Designing a nanobody against a GIY-YIG domain protein

The target is a GIY-YIG domain-containing protein from Terriglobia, and the sequence used may be just one domain of it.

Target sequence: MPFEQITPRPFTAEGVHTYAPSVGGVYGISNAREWIYIGHTDNIRRALLDHFQDAGSDLMRKKPQGFVYEVCDELRCLSRQNRLVLEYEPACNRRSHGDR

Starting nanobody, 126 residues: QVQLVESGGGSVQAGGSLRLSCAASGNISSFNAVGWFRQAPGKEREGVAALRYFFPDPYYADSVKGRFTVSLDNAKNTVYLQMNSLKPEDTALYYCAAGDRRRGGDVARPSSYDYWGQGTQVTVSA

The two are predicted to dock like this:
């Protein structure tokens, strides 16, 4: 069950500000080699921007290049994120849901 | 259930070029990733180049960056590997691989792929 057909956007502060909505949903972060992280949130833009604040994190050390998202309501977001994590096995998702 | 068939292998002198093709029996854009691997005698199979669904930039191993180009022709359901400036160390059996949309992981690792071709030999003489 892949992400919906959303073209990956640049994973930069400018790209997130330009393309990421300030609403709830699921999001995925990747580079050319692998999915790095998949999460759910009540605010996609804020969650993506928060990752830049931890330049030493395992996620940021993977040198993310792009992101995708799907808008969804809170109940569906958790289930959706869990299925995506199980299917893609992103490098940085162990024990993670949402910002945790 | 998906069949992948490689072609285009052969022998060339160092500095030469070859183009490999991988024809798929299914819709190749429905996979999470399609990629090329190679295996020299006595070595482990290694990732060479890959395309991830929805991600515009291809993956390349450091040893082939700038020399190899991976591409996809959706109309022909075929993945290509253009190999330029070939070196003797590029000699290997080259495999095409595809990973189901349900499969994730590192596109450089064979464990990320469900379907494999039988391989095509590339031999580069000094």
């Amino acid at each position: 069950m892949p992400f919906e057909q959303i073209t990956p956007r640049p994973f930069t502060a400018e790209g997130v500000h330009t393309y990421a909505p300030s609403v709830g949903g699921v999001y995925g972060i990747s580079n050319a080699r692998e999915w790095i992280y998949i999460g759910h949130t009540d605010n996609i833009r804020r969650a993506l921007l928060d990752h830049f604040q931890d330049a030493g994190s395992d996620l940021m050390r993977k040198k993310p290049q792009g992101f995708v998202y799907e808008v969804c309501d809170e109940l569906r977001c958790l289930s959706r994120q869990n299925r995506l994590v199980l299917e893609y096995e992103p490098a940085c998702n162990r024990r993670s849901h949402g910002d945790r | 259930q998906v069949q992948l068939v490689e072609s285009g292998g052969g022998s060339v002198q160092a500095g030469g070029s070859l183009r490999l093709s991988c024809a798929a029996s299914g819709n190749i854009s429905s996979f999470n990733a399609v990629g090329w691997f190679r295996q020299a005698p006595g070595k482990e199979r290694e990732g060479v180049a890959a395309l991830r669904y929805f991600f515009p930039d291809p993956y390349y191993a450091d040893s082939v960056k700038g020399r190899f180009t991976v591409s996809l022709d959706n109309a022909k359901n075929t993945v290509y590997l253009q190999m330029n400036s070939l070196k003797p160390e590029d000699t290997a059996l080259y495999y095409c691989a595809a990973g189901d949309r349900r499969r994730g992981g590192d596109v450089a690792r064979p464990s990320s792929y469900d379907y494999w071709g039988q391989g095509t030999q590339v031999t580069v003489s000094a």

The site combines strand residues (Ser30, Asn31, Glu34, Trp35, Gln65, Gly66), helical Glu87 and Tyr88, and loop residues (Pro2, Ile6, Pro8, Ala32, Arg33, Glu89). Numbering runs sequentially along each chain and follows no antibody scheme.

Every structure here, and every gain, loss or tie, is estimated by computation rather than measured. Each variant is made from, and compared with, the best design so far, called the template. Edits always refer to the nanobody. The first template is the starting design, which cannot be placed reliably on the target.

1. Tyr59 lies in CDR2 and, like the rest of the starting design, has no established contacts. What does removing its side chain with Y59G do?

Prediction: The variant ranks worse, and its placement remains uncertain. Glycine gives up an aromatic surface and loosens the backbone, either of which might be costly.

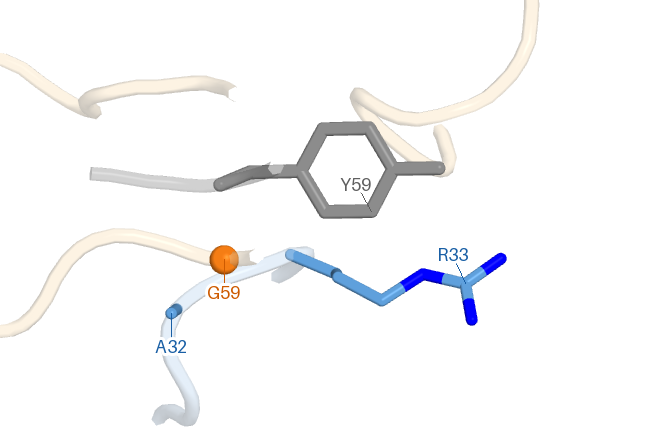
Y59G near the target's Ala32 and Arg33, with the old side chain gray, the new one orange and target residues blue. Dashes in these pictures mark polar contacts in a single prediction; the text counts only contacts that most of the models share.

2. R52Y, F55D and Y59G change three CDR2 residues with no known partners, removing a positive charge and adding a negative one. How does the combination fare?

Prediction: It ranks lower, again without a dependable pose. Y59G is unfavorable by itself, so this says little about the other two edits.

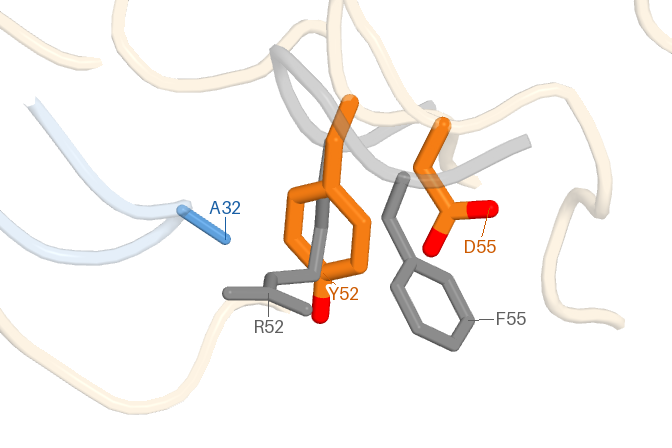
R52Y and F55D near the target's Ala32, with the old binder laid onto the new pose.

3. In CDR3, where contacts are equally undefined, G104Y and G105F replace glycines with aromatic rings, and D106R reverses a charge. What follows?

Prediction: The edits are expected to impair binding, and no clear pose emerges. The loop may need its flexible glycines or its acid, but these possibilities cannot be separated.

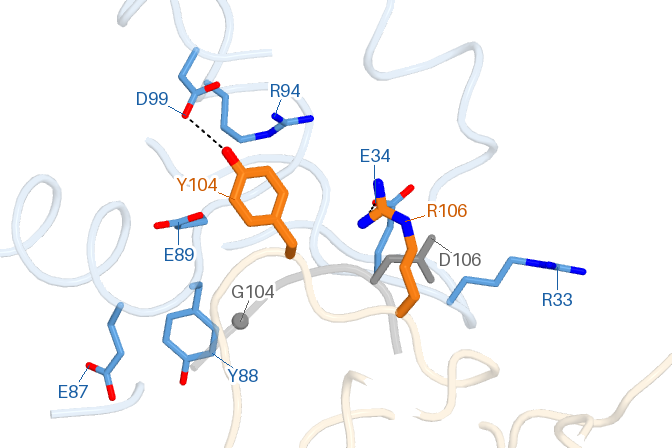
D106R and G104Y with target residues including Arg33, Glu34, Glu87 and Tyr88.

4. R52M swaps a CDR2 arginine, whose partners are unknown, for a long, uncharged side chain. How does it compare?

Prediction: It ranks better and becomes the template. The nanobody now has a credible pose, with Met52 resting against the target's Arg33 and Glu34. Methionine plausibly suits this spot because it can lie along their side chains without bringing a positive charge close to Arg33.

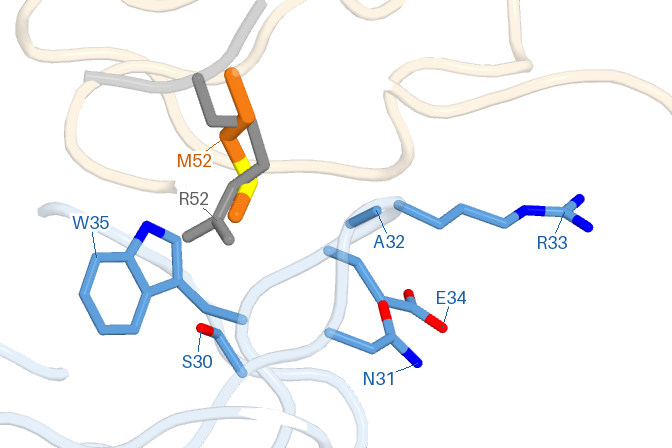
R52M beside the target's stretch from Ser30 to Trp35.

5. D57E lengthens a CDR2 acid that grazes the target's Ala32 and Gln65. V107A shrinks a CDR3 residue that lies against the target's Arg33 and shares a backbone-to-backbone hydrogen bond with it. What is their joint effect?

Prediction: The variant ranks far higher, and both edits are carried forward. Each new residue keeps its predecessor's contacts, and the differences appear elsewhere. The nanobody's Phe54, Phe55 and Arg103 gain packing against the target's Glu34, Ser30 and Glu87, respectively, while Met52 leaves the target's Glu34 and Ala108 leaves its Arg33. A smaller residue at 107 may let the loops settle differently, though neither edit is tested alone.

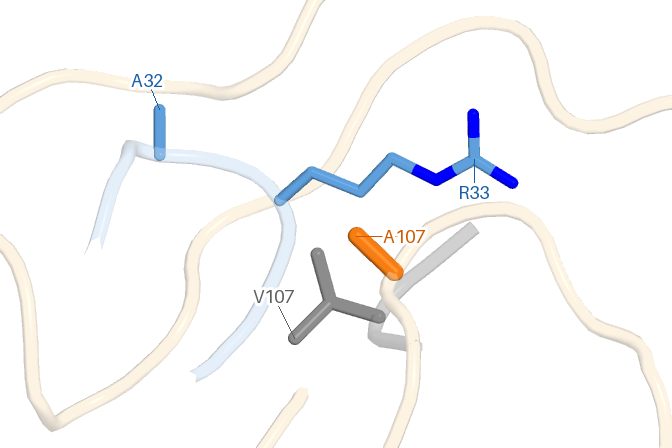
V107A beside the target's Ala32 and Arg33.

6. Phe55 covers the target's Ser30, Asn31, Ala32 and Gln65. Arg102 forms a salt bridge with the target's Glu89, and Asp106 forms one with its Arg33 while sitting near the like-charged Glu34. What happens with F55Q, R102S and D106R?

Prediction: The variant ranks far worse and loses its defined pose. Removing an aromatic ring and both charge pairs probably outweighs any relief near the target's Glu34, although each edit's share is unknown.

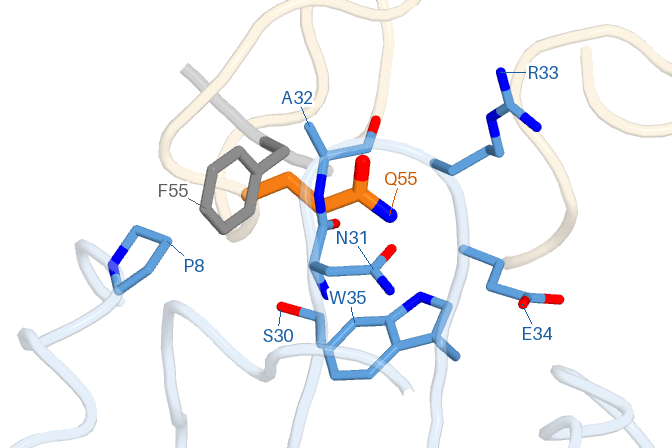
F55Q with the target's Pro8 and Ser30 through Trp35.

7. Asp100 in CDR3 makes no lasting contact with the target. Does D100E, which lengthens it by one carbon, matter?

Prediction: The ranking is essentially unchanged, so the template stays. Glu100 also makes no steady contact, which fits a mild edit away from the interface. The nanobody's Arg103 gains a backbone hydrogen bond with the target's Trp35, to no evident benefit.

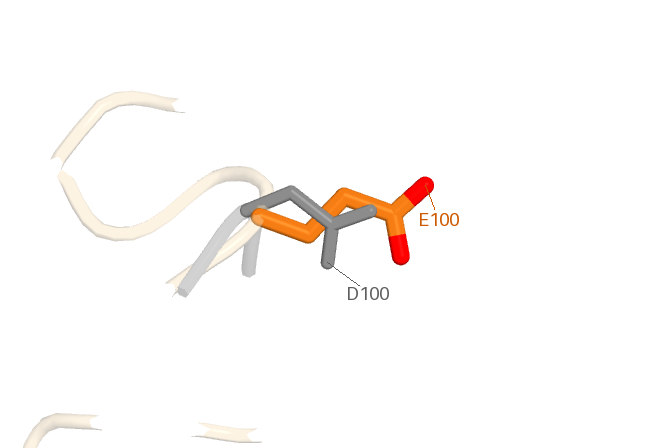
D100E, with no target residue close enough to be drawn.

8. V34F enlarges a CDR1 residue that has no steady target contact. Y53R puts a positive charge in place of a CDR2 tyrosine that brushes the target's Trp35 and Tyr88. How does this pair rank?

Prediction: It ranks much lower, and the pose becomes unreliable. Phenylalanine could crowd the nanobody's own structure, or arginine could disturb the interface. This variant alone cannot tell us which.

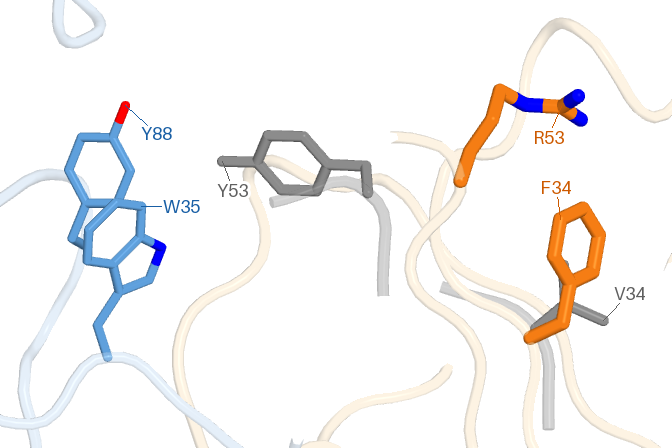
Y53R and V34F laid onto the earlier pose, with the target's Trp35 and Tyr88.

9. In CDR2, Tyr53 skims the target's Trp35 and Tyr88, Pro56 sits against its Pro8, and Tyr59 lies over its Ala32 and Arg33. What do Y53F, P56T and Y59M do together?

Prediction: They are predicted to impair binding severely, leaving no trustworthy pose. Y53F removes only a hydroxyl, so losing the proline's rigidity or the ring at 59 seems the likelier cause.

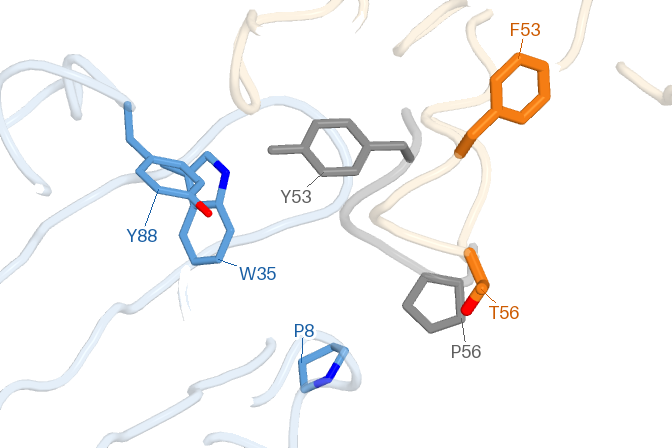
P56T and Y53F laid onto the earlier pose, with the target's Pro8, Trp35 and Tyr88.

10. What if Y53R is made alone, replacing only that light contact with the target's Trp35 and Tyr88?

Prediction: The variant ranks far worse, with no settled placement. This edit is therefore enough to explain variant 8. A long, positive side chain may fit poorly here, especially as the nanobody's Arg103 already reaches the target's Tyr88.

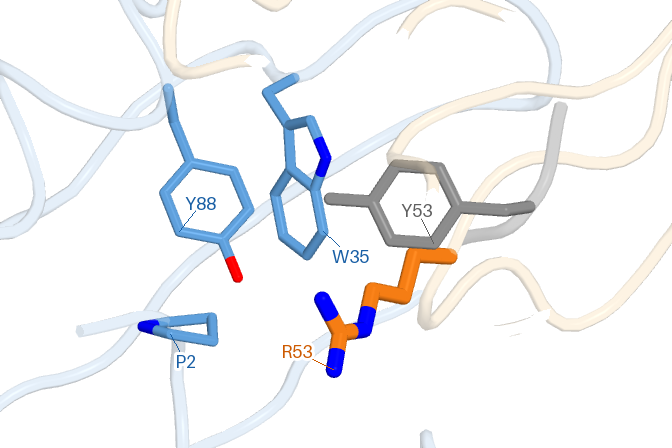
Y53R with the target's Pro2, Trp35 and Tyr88.

11. Ala107 nestles against the target's Arg33, their backbones joined by a hydrogen bond. What does the larger side chain of A107F bring?

Prediction: A much lower rank, and a complex that is no longer well defined. Backbone pairing requires a close approach, which alanine and valine both allow and a phenyl ring probably obstructs.

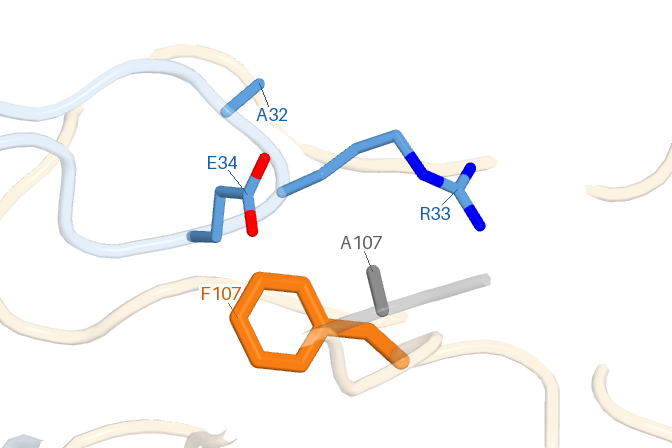
A107F beside the target's Ala32, Arg33 and Glu34.

12. Phe54 lies against the target's Ser30, Glu34 and Trp35, and Arg102 pairs with its Glu89. Arg103 contacts the target's Pro2, Glu87 and Tyr88, forming a salt bridge with Glu87. How do F54K, R102S and R103M fare?

Prediction: Together they rank far lower, and the nanobody has no reliable position. Serine and methionine cannot balance the target's glutamates, and lysine lacks a flat packing face. Any of these losses could contribute.

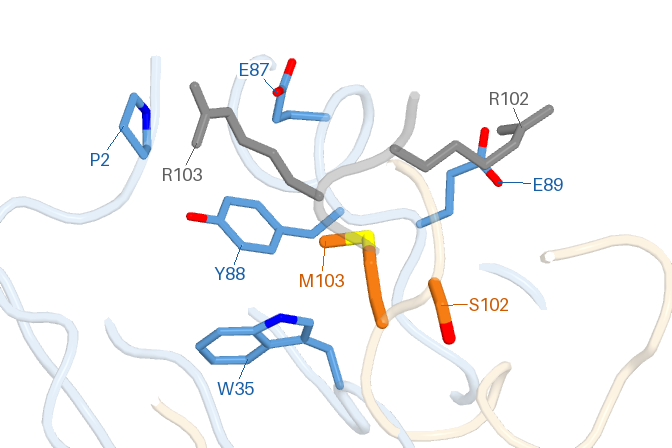
R103M and R102S laid onto the earlier pose, with target residues including Glu87, Tyr88 and Glu89.

13. D106N neutralizes the acid that pairs with the target's Arg33 and lies near its Glu34. R109M replaces a CDR3 arginine with no persistent target contact. What is the result?

Prediction: Modelled binding is greatly impaired, and the pose is lost. Asparagine keeps the shape of aspartate without its charge, suggesting that the salt bridge matters more than the nearby repulsion. Arg109 might also support the loop, so the cause remains open.

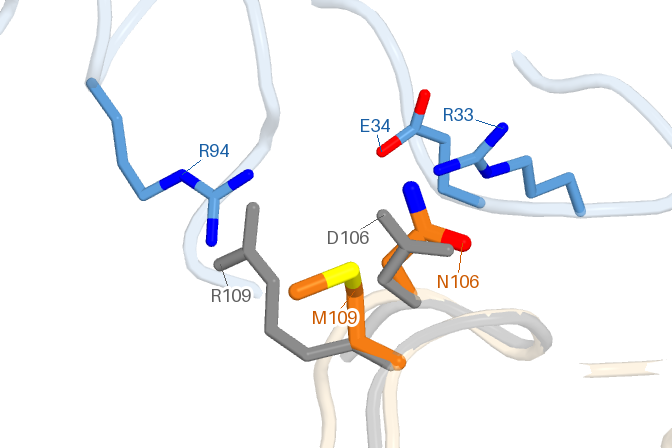
D106N and R109M laid onto the earlier pose, with the target's Arg33, Glu34 and Arg94.

14. A33R and V34F enlarge two CDR1 residues, and D100E lengthens one in CDR3. None of the three original residues touches the target steadily. How does the variant compare?

Prediction: It ranks higher, and all three edits enter the template. The new residues make no steady target contacts either, so direct interactions do not explain the gain. Since D100E alone is neutral, the CDR1 edits probably contribute, perhaps by bracing neighboring loops. In this template, Tyr53 meets the target's Ile6 and hydrogen-bonds to its Trp35, while Phe55 also reaches its Pro8.

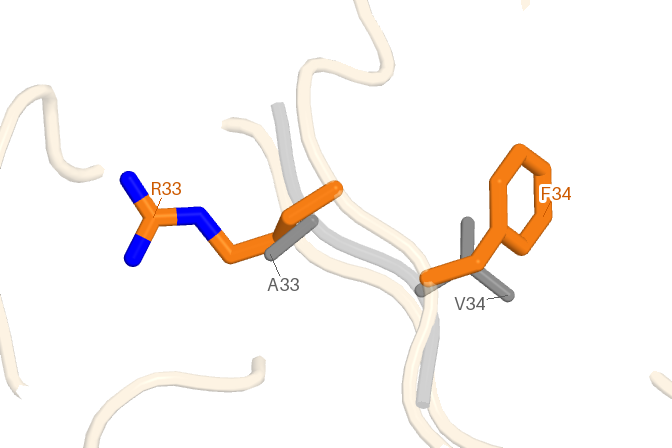
A33R and V34F, with no target residue near enough to be drawn.

15. Phe54 still covers the target's Ser30, Glu34 and Trp35. Arg103 touches the target's Pro2 and Tyr88, pairs with its Glu87 and has a backbone hydrogen bond with its Trp35. Gly104 lightly contacts the last three. What comes of F54A, R103K and G104R?

Prediction: The variant ranks far worse, with an uncertain pose. Keeping a positive charge at 103 does not rescue the combination. The missing ring, the missing guanidinium group or crowding at 104 could each be responsible.

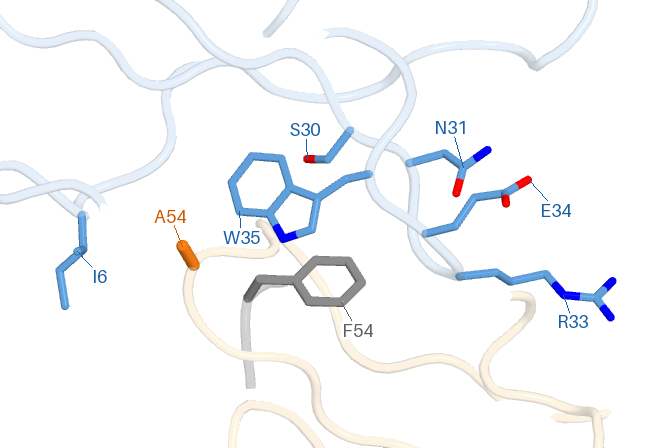
F54A with target residues including Ser30, Glu34 and Trp35.

16. Phe54, Phe55 and Tyr59 together cover the target's Pro8, Gln65 and Ser30 through Trp35. F54L, F55L and Y59M make all three nonaromatic while keeping them hydrophobic. What is the effect?

Prediction: A large drop in rank, with no convincing pose. Hydrophobicity alone appears insufficient, and at least one of these positions probably needs a broad, flat ring.

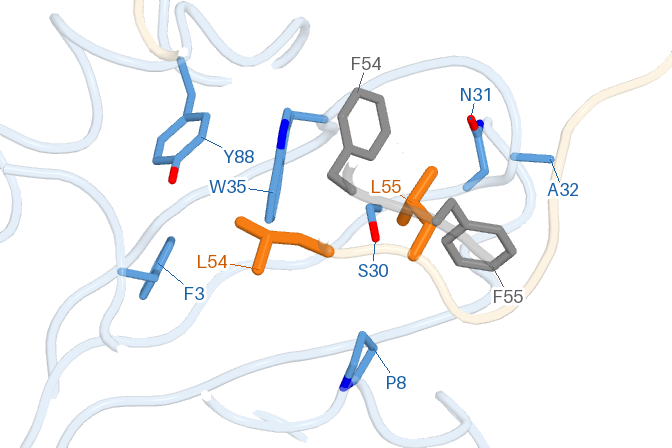
F54L and F55L with target residues including Pro8, Ser30, Ala32 and Trp35.

17. Tyr53 leans on the target's Ile6 and hydrogen-bonds to its Trp35. What does the small, polar replacement Y53N do?

Prediction: It ranks about the same, and the template keeps tyrosine. Asn53 makes no steady target contact, so the tyrosine's interactions seem dispensable. The penalty for Y53R thus more likely comes from adding arginine than from removing the ring.

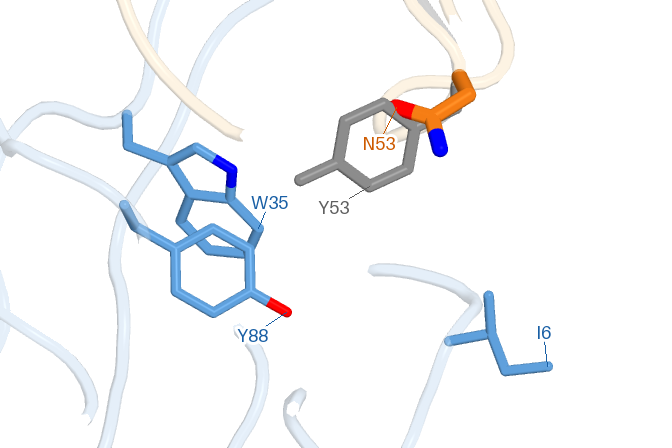
Y53N with the target's Ile6, Trp35 and Tyr88.

18. Pro58 in CDR2 only just reaches the target's Ala32. How does P58R rank?

Prediction: Far lower, and the placement is no longer dependable. Losing so slight a contact hardly explains this. Proline may hold CDR2 in shape, or arginine may bring unwelcome bulk and charge toward the target's Arg33.

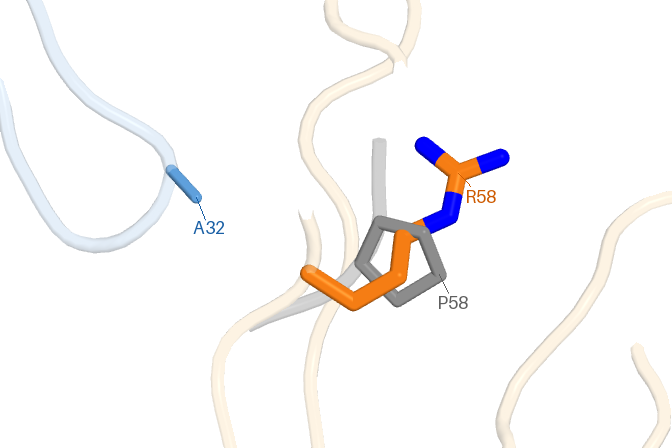
P58R near the target's Ala32.

19. F54G removes the ring lying on the target's Ser30, Glu34 and Trp35. R103N shortens and neutralizes the residue that engages its Pro2, Trp35, Glu87 and Tyr88. What happens?

Prediction: The pair is expected to impair binding sharply, and no reliable pose remains. Lost packing and a lost salt bridge are both plausible causes. Positions 54 and 103 always change together in these variants, so their separate importance is unresolved.

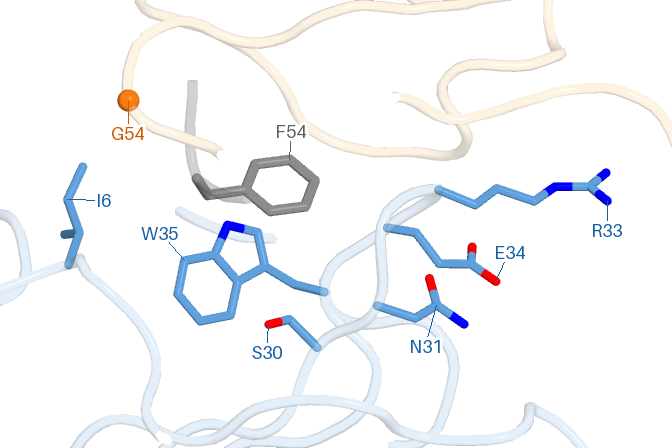
F54G laid onto the earlier pose, with target residues including Ser30, Glu34 and Trp35.

The best design overall is variant 14, carrying A33R, V34F, R52M, D57E, D100E and V107A. It ranks far better than the start, and its interface is predicted with confidence.

Final sequence: QVQLVESGGGSVQAGGSLRLSCAASGNISSFNRFGWFRQAPGKEREGVAALMYFFPEPYYADSVKGRFTVSLDNAKNTVYLQMNSLKPEDTALYYCAAGERRRGGDAARPSSYDYWGQGTQVTVSA

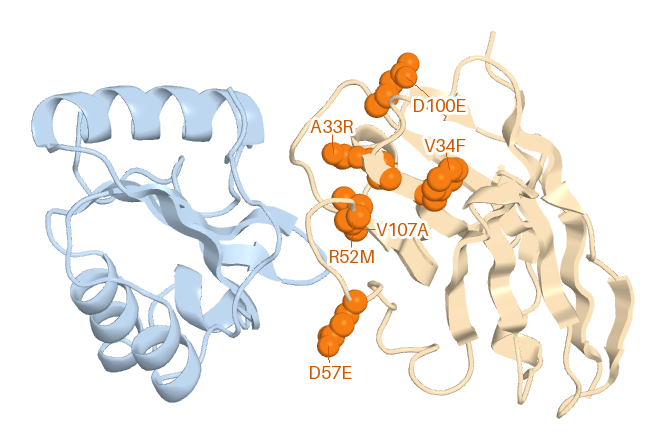
The final complex, with the target pale blue, the binder pale orange and side chains that differ from the start as orange spheres.

For this target, the predictions favor an aromatic CDR2 beside a CDR3 with complementary charges. In CDR2, Phe54, Phe55 and Tyr59 cover the target's Ser30 to Trp35 stretch, Pro56 meets its Pro8, and Pro58 may hold the loop's shape. Methionine is preferred to arginine at 52, and position 53 accepts tyrosine or asparagine.

In CDR3, the predictions favor Arg102 and Arg103 opposite the target's Glu89 and Glu87, Asp106 opposite its Arg33, and a small residue at 107 for backbone pairing with that same arginine. Much of the support for the rings and charges comes from combined edits, so it is firmer for each group than for any one residue. The clearest single changes to avoid are arginine at 53 or 58, glycine at 59 and phenylalanine at 107.